Reading mutations in a nanobody against a Lactobacillus DDE-type integrase/transposase/recombinase

The target, possibly one domain of the full protein: VGKVADNLLQQHFDEERPYHVLHTDITEYALTNGKKVYISPVADEASLEIPACTASYSPDMELVLGMLDELETKLPAYSHPVIHSDQGSQYQSPTYQARLKEMELVQSMS

The starting binder, a 113-residue nanobody: QVQLQESGGGLVQPGGSLRLSCAASGTVNLNFLMGWYRQAPGKERELVASIISNIPPIYAESVEGRFTISRDNVKNTLYLQMNSLKPEDTAMYYCRDLFFGSWGQGTQVTVSS

Here is the predicted structure of the unmutated complex.
């Protein structure tokens, strides 16, 4: 059971300030041995920097929570960016949303 | 805005070694999502090795044990150490940014018998 957050980017901002708007997604890559790797990057819209990126053989909560743990070590002091994603089940999870609140990030979904 | 430039290719005898470098510029961060690919004449481009964040490097079966992918986060440079080279390793080798999908221009490796 999850909650869908508002789409805070409907205003079509072209954000130029670093660490104000972040984008995250889960991407999969097929390996030559038939297995898949799931990747959870988070990118800064302004700089196109990727401050955090985790990988796993399973698209589970640890994938996205690990990405948030890495992100926390990279955020500038007193930063409260919007983090935007699709409506994937991981992002609707109460655990994910509680972690965002703890980090003082503002959630946005498409 | 990721710009990739490969170097280190050349002609080498079977059993020899080469080290390829891929210099990345632009807005490349310390969490590289990078890979090496190769394309032999008349064949499709194939993945050789990749570095993906926190998992062990991934290698194509044909090169496992002989090739080693690594990166230098200070220099934003990706490396491919190629040992025990065989004629079938002859190909144009490309560096690729897996997140943005950018390719380098390639560096030729020729292993001549």
């Amino acid at each position: 059971v999850g909650k869908v957050a508002d789409n805070l980017l409907q205003q079509h901002f072209d954000e130029e300030r670093p660490y104000h708007v972040l984008h995250t997604d889960i991407t999969e890559y097929a390996l030559t041995n038939g297995k898949k790797v799931y990747i959870s990057p988070v990118a800064d819209e302004a700089s196109l920097e990727i401050p955090a990126c985790t990988a796993s053989y399973s698209p589970d909560m640890e994938l996205v929570l690990g990405m948030l743990d890495e992100l926390e070590t990279k955020l500038p002091a007193y930063s409260h960016p919007v983090i935007h994603s699709d409506q994937g089940s991981q992002y609707q999870s109460p655990t994910y949303q509680a972690r965002l609140k703890e980090m003082e990030l503002v959630q946005s979904m498409s | 805005q990721v710009q990739l430039q490969e170097s280190g290719g050349g002609l080498v005898q079977p059993g020899g070694s080469l080290r390829l470098s891929c210099a990345a510029s632009g807005t490349v961060n310390l969490n590289f999502l990078m890979g090496w690919y190769r394309q032999a004449p008349g064949k499709e481009r194939e993945l050789v090795a990749s570095i993906i964040s926190n998992i062990p490097p991934i290698y194509a079966e044909s090169v496992e044990g002989r090739f080693t992918i690594s990166r230098d986060n200070v220099k934003n440079t990706l490396y491919l150490q190629m040992n025990s080279l065989k004629p079938e390793d002859t190909a144009m080798y490309y560096c690729r940014d897996l997140f943005f999908g950018s390719w380098g221009q390639g560096t030729q490796v020729t292993v001549s018998s």

The target site includes strand residues such as Y29, L31, T32, K35, I39, C53 and A55, loop residues such as I50 and Y57, and the helix residues E70 and K74. Numbering runs sequentially along each chain, without an antibody scheme. Residues belong to the binder unless marked as the target's. All structures and binding outcomes here come from computation, not experiment. Each trial modifies the current lead, initially the starting design, and is compared with it.

Trial 1. The starting design has no reliable binding pose, so its residues have no known contacts. What do N54D in CDR2 and F99I in CDR3 do?

Result: The pair is predicted to destabilize the complex. The pose stays uncertain, leaving no contacts to explain why.

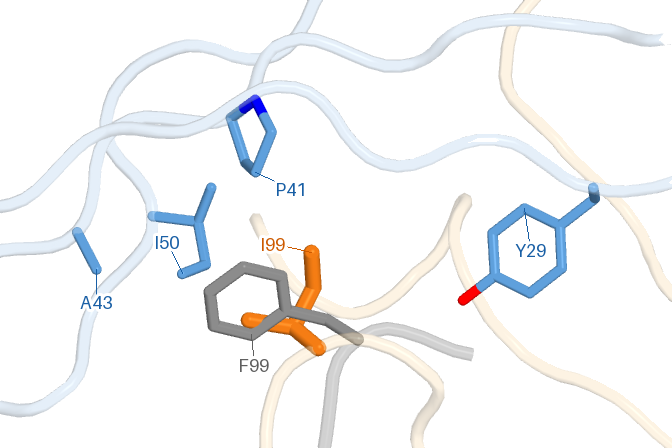
F99I near target Y29, P41 and I50, with the old side chain gray, the new one orange and target residues blue. Dashes in these pictures mark polar contacts in a single prediction; the text goes by what most predictions agree on, which may be fewer bonds.

Trial 2. Again without contacts to go on, what follows from L30R in CDR1 and I58D in CDR2?

Result: These mutations are predicted to stabilize the complex greatly and become the current lead. A defined pose appears: R30 grazes target I50, while D58 packs against target L31 and T32 and hydrogen bonds to the side chain and backbone of that threonine. Aspartate offers acceptors that isoleucine lacks, which may anchor the pose, though neither mutation is tested alone.

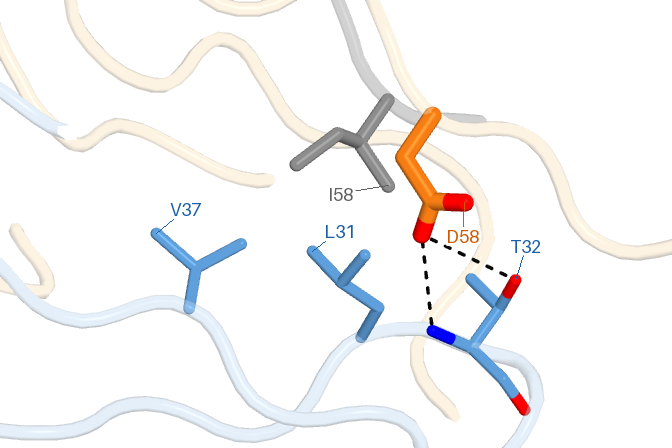
I58D beside target L31, T32 and V37.

Trial 3. N29 in CDR1 rests on target I50, and I55 in CDR2 on target A55 and Y57. How do N29T and I55H fare?

Result: They are predicted to destabilize the complex severely, and the pose becomes unreliable. A polar histidine ring may suit that nonpolar patch poorly, but N29T could also be responsible.

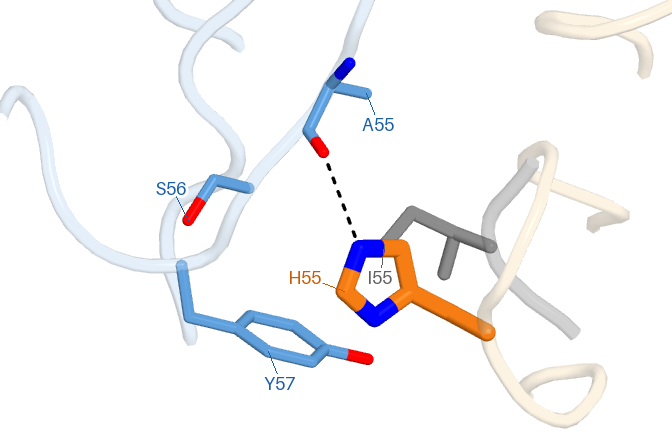
I55H beside target A55, S56 and Y57.

Trial 4. R30 grazes target I50, and D58 hydrogen bonds to target T32. What if R30Q and D58N remove both charges?

Result: Destabilization is predicted. Q30 packs on target I50. N58 keeps its bond to the side chain of target T32 but not to its backbone, and L98 loses a backbone hydrogen bond to target Y29. An amide probably replaces the carboxylate imperfectly as an acceptor.

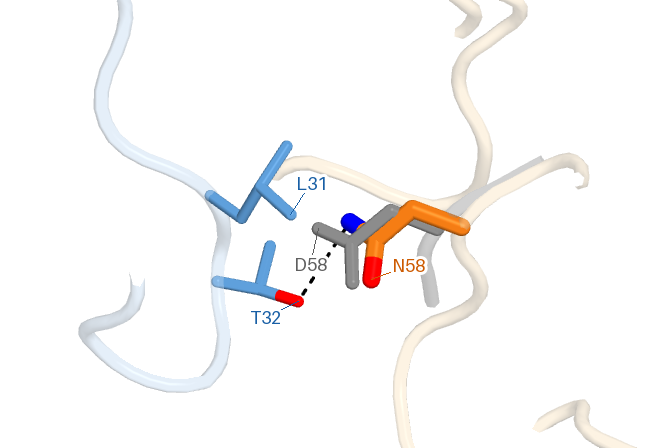
D58N beside target L31 and T32.

Trial 5. S50 in CDR2 lightly touches target L31, which D58 packs against while bonding to target T32. What does S50N with D58N do?

Result: This combination is predicted to destabilize the complex. N50 brushes target Y29 and I52 gains packing there, but N58 only skims target L31, T32 and N33. The lost hydrogen bonds again suggest that aspartate matters.

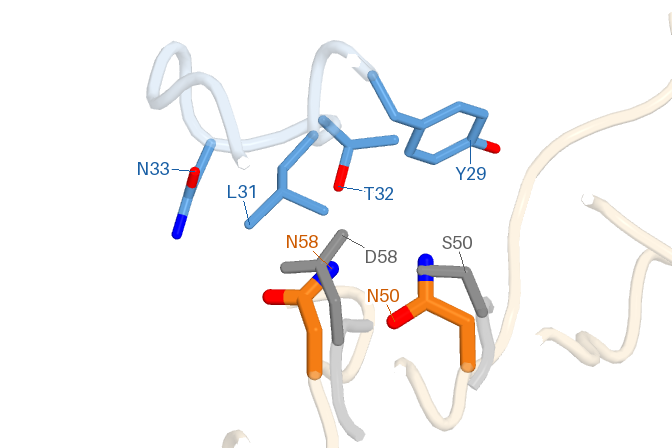
D58N and S50N near target Y29, L31, T32 and N33.

Trial 6. F32 in CDR1 packs on target I50 and C53, and N54 hydrogen bonds to the backbone of target A55. What about F32L with N54V?

Result: The modelled complex is destabilized. L32 finds no consistent contact, and V54, whose side chain cannot hydrogen bond, only brushes target A55. Either loss could account for this.

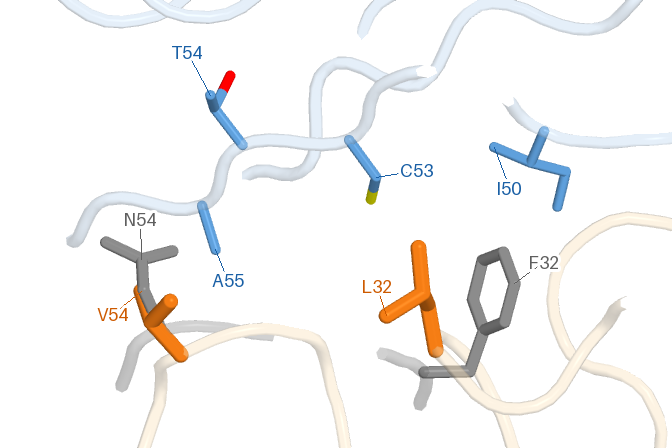
N54V and F32L near target I50, C53 and A55.

Trial 7. In CDR2, I52 packs on target I39, and S53 hydrogen bonds to the backbone of target C53. How does the complex respond to I52T and S53I?

Result: The pair is predicted to stabilize it and is carried forward. T52 touches the target only lightly, while I53 packs on target C53 and T54. D58 gains a salt bridge to target K35, L33 reaches target V37, and the P56 backbone bonds to target Y57. N54 and L98 lose their hydrogen bonds, so the benefit may come from a broader resettling of the loops.

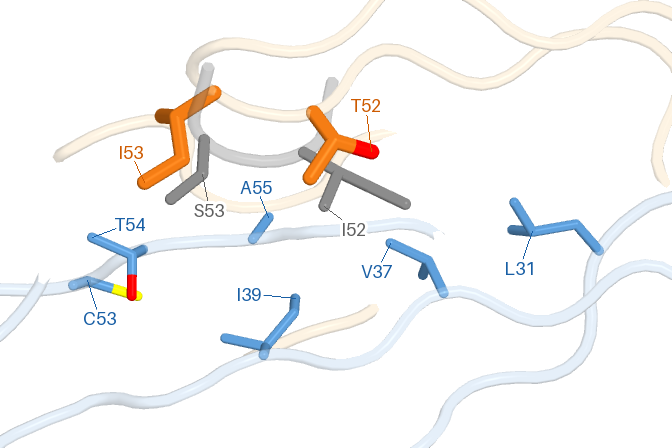
S53I and I52T near target V37, I39, C53 and T54.

Trial 8. S50 skims target L31, and I55 lies against target A55 and Y57. What happens with S50W and I55Y?

Result: A large destabilization is predicted, with no dependable pose. Both new side chains are much bulkier, so crowding at either position is plausible.

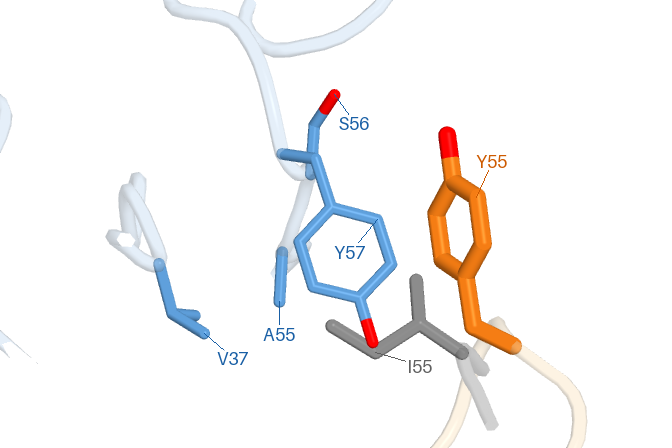
I55Y near target V37, A55 and Y57.

Trial 9. I53 packs on target C53 and T54, while P57 in CDR2 brushes target Y57. What is the effect of I53F and P57Y?

Result: They are predicted to destabilize the complex sharply, leaving the pose undefined. The rings may not fit, or CDR2 may need proline's rigidity.

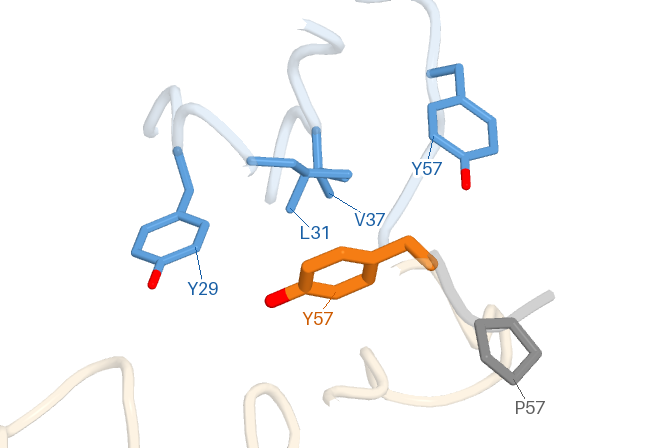
P57Y near target L31, V37 and Y57.

Trial 10. F32 contacts target I50 and C53, and F99 covers target I39, P41 and I50. What comes of F32I with F99V?

Result: The prediction is a destabilized complex. The pose shifts, I32 has no steady partner, V99 misses target I39, and L33 leaves target Y29 and V37. Shrinking both side chains together may leave this hydrophobic surface underfilled.

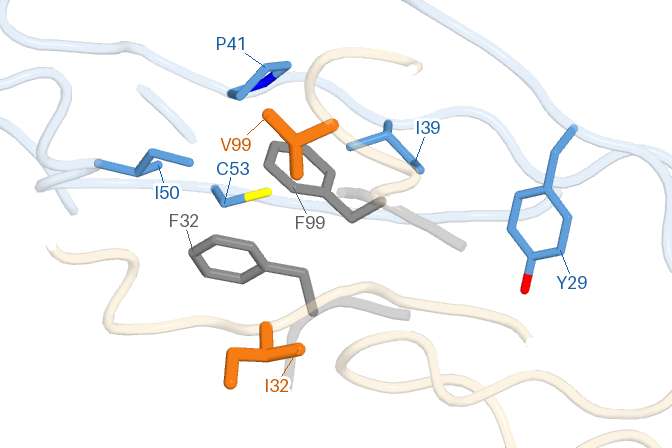
F99V and F32I near target I39, P41, I50 and C53.

Trial 11. L33 in CDR1 packs on target Y29, V37 and I39, and F100 in CDR3 on target I50. How do L33Y and F100H compare?

Result: They are predicted to destabilize the complex. Y33 gains a hydrogen bond to the backbone of target A30, but H100 loses contact, D58 loses its salt bridge and F99 leaves target I39. The larger tyrosine may displace useful contacts.

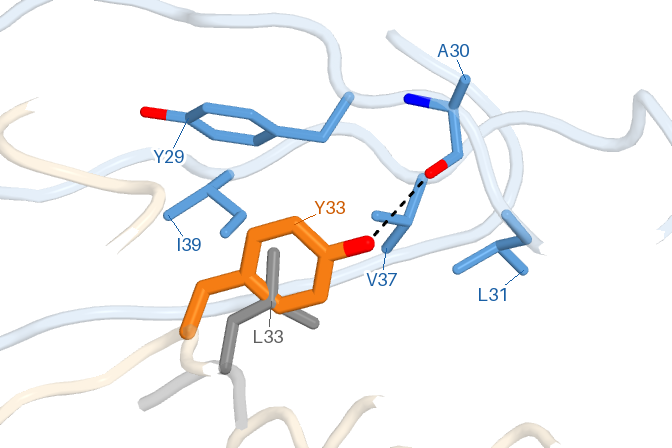
L33Y near target Y29, A30, V37 and I39.

Trial 12. The backbone of Y59 in CDR2 bonds to target T32, and F99 packs on target I39, P41 and I50. What do Y59F and F99W change?

Result: Together they destabilize the predicted complex. F59 preserves the backbone bond, but W99 no longer packs on target I39. Tryptophan may fit less well than phenylalanine despite its size.

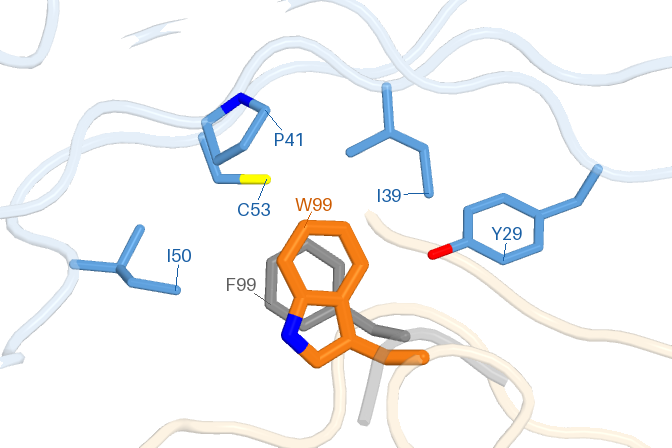
F99W near target I39, P41 and I50.

Trial 13. F32 sits on target I50 and C53, and I55 on target A55 and Y57. What follows from F32I with I55L?

Result: The pair is predicted to stabilize the complex strongly and becomes the current lead. Both residues keep their partners; I32 adds target I39, and L55 adds target S56. R30 now packs on target I50, although L33 leaves target V37 and P56 loses its hydrogen bond. The gain probably reflects better shape matching. Since F32I also appears in trial 10, its value seems to depend on its neighbors, perhaps on keeping F99.

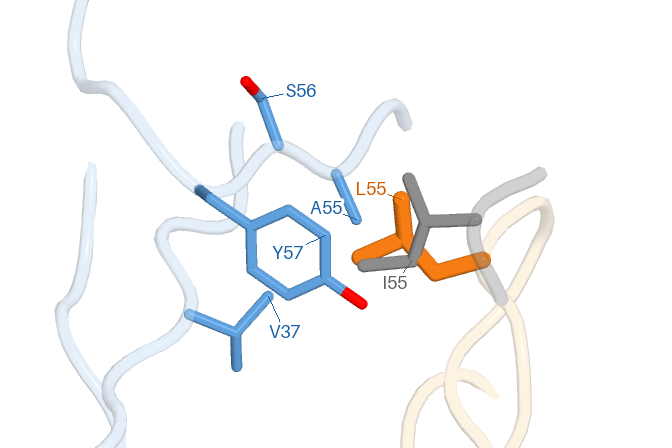
I55L beside target A55, S56 and Y57.

Trial 14. R30 packs on target I50 and forms a salt bridge with target E70, but lies near the like-charged target K74. F100 skims target I50. What do R30E and F100Y do?

Result: Predicted stability is about unchanged, and the current lead stays. E30 has no steady contact, Y100 still skims target I50, and F99 loses a backbone bond to target Y29. Repulsion from target K74 may offset the arginine's salt bridge, making it cheap to lose.

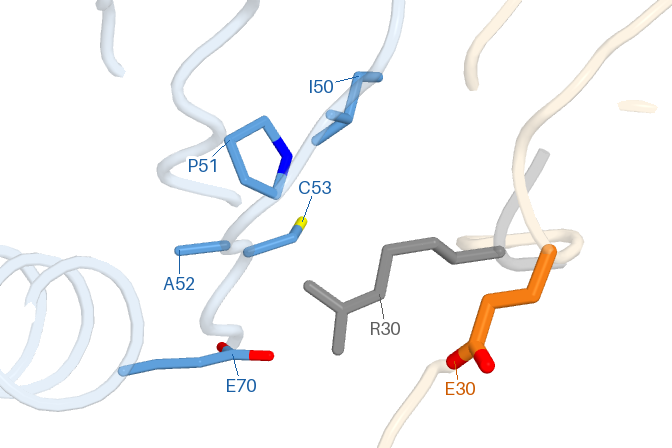
R30E near target I50 and E70.

Trial 15. L33 packs on target Y29 and I39. F99 contacts both, plus target P41 and I50. What happens when L33Y joins F99W?

Result: The complex is predicted to be greatly destabilized. Both residues lose target I39, W99 also loses its packing and backbone bond with target Y29, and the D58 salt bridge disappears. Two enlarged side chains probably cannot share this surface.

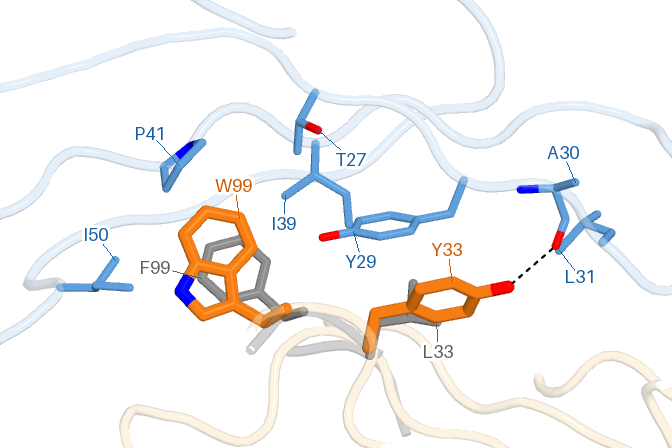
F99W and L33Y near target Y29, I39, P41 and I50.

Trial 16. R30 contacts target I50 and E70, and F100 grazes target I50. How do R30Q and F100L fare?

Result: They leave predicted stability much the same and are not kept. Q30 only brushes target I50, L100 makes no lasting contact, and F99 again loses its backbone bond. Both positions appear tolerant, which points toward D58N as the cost in trial 4.

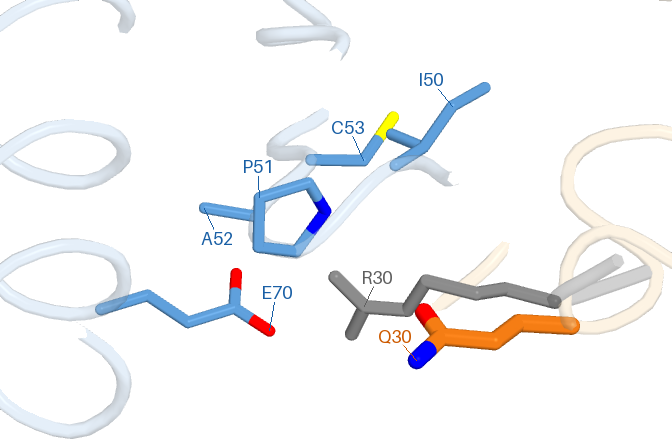
R30Q near target I50 and E70.

Trial 17. I53 now lightly touches target C53 and A55, while L55 packs on target A55, S56 and Y57. What about I53V with L55F?

Result: These are predicted to destabilize the complex. V53 keeps the light contacts and F55 even adds target V37, but F99 loses its backbone bond. That loss is tolerated in other trials, so the contacts do not clearly explain the outcome.

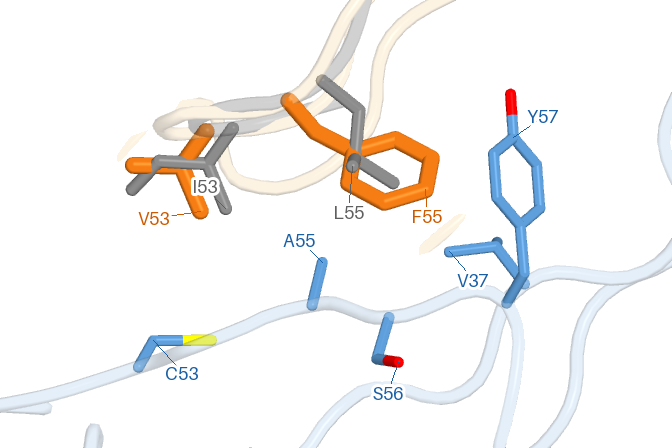
L55F and I53V near target V37, C53, A55 and Y57.

Trial 18. I53 skims target C53 and A55, and N54 skims target C53. What is the effect of I53Y and N54Y?

Result: Destabilization is the predicted outcome. Y53 has no consistent contact, yet Y54 packs on target C53, T54 and A55 and hydrogen bonds to target E70 and the backbone of target C53. These gains leave the decline unexplained, though bulky rings might strain the loop.

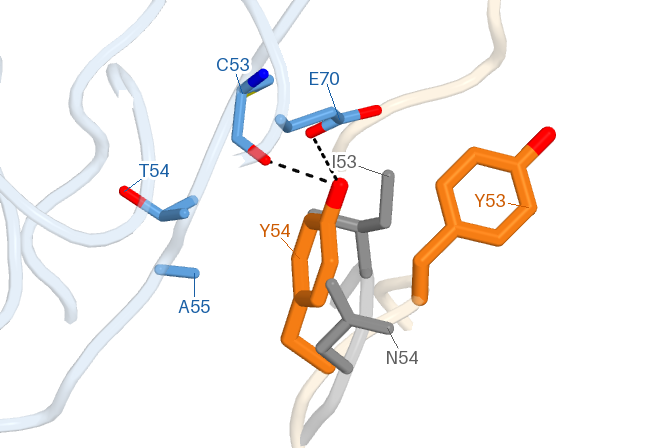
N54Y and I53Y near target C53, T54, A55 and E70.

Trial 19. L33 packs on target Y29 and I39, and L98 in CDR3 brushes target Y29 and A30. What do L33Y and L98R do?

Result: They are predicted to destabilize the complex substantially. Both new residues hydrogen bond to the backbone of target A30, but D58 loses its salt bridge, and F99 loses its bond to target Y29 and its packing on target I39. The salt bridge vanishes in every L33Y trial, suggesting that tyrosine disturbs the fit.

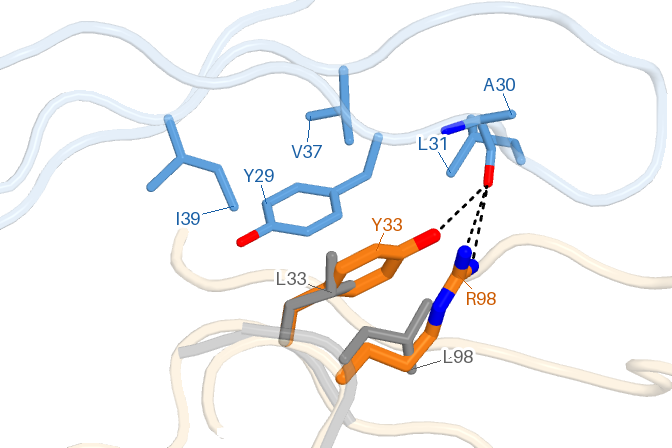
L33Y and L98R near target Y29, A30, V37 and I39.

The best design comes from trial 13 and carries L30R, F32I, I52T, S53I, I55L and I58D. It has a confidently modelled interface and is predicted to form a far more stable complex than the start.

Its sequence: QVQLQESGGGLVQPGGSLRLSCAASGTVNRNILMGWYRQAPGKERELVASITINLPPDYAESVEGRFTISRDNVKNTLYLQMNSLKPEDTAMYYCRDLFFGSWGQGTQVTVSS

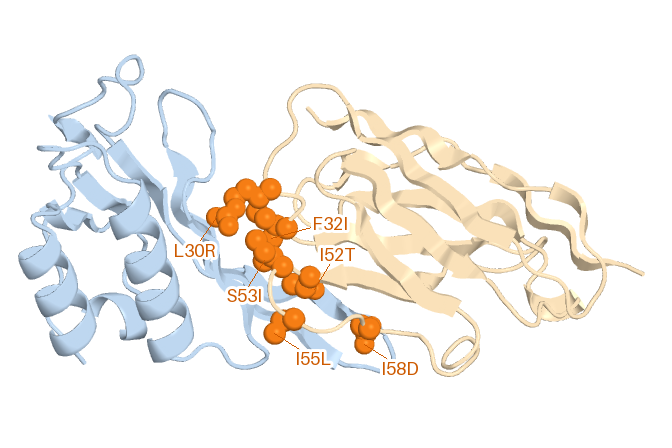
The whole final complex, with the target pale blue, the binder pale orange and the side chains that differ from the start as orange spheres.

For this target, the predictions favor closely fitted hydrophobic packing beside a polar anchor. I32, L33 and F99 cover the surface formed by target Y29, I39, P41, I50 and C53, while aliphatic L55 lies on target A55, S56 and Y57. The anchor is D58, whose carboxylate engages target T32 and K35, supported by the Y59 backbone and flanked by framework L47 and E61. Positions 30 and 100 tolerate varied side chains.

The predictions disfavor asparagine at 58, tyrosine at 33, rings at 53 or 55, and the smaller or larger replacements tried for F99. Because mutations come in pairs, each preference is an inference, but added bulk and extra hydrogen bonds repeatedly fail to raise predicted stability.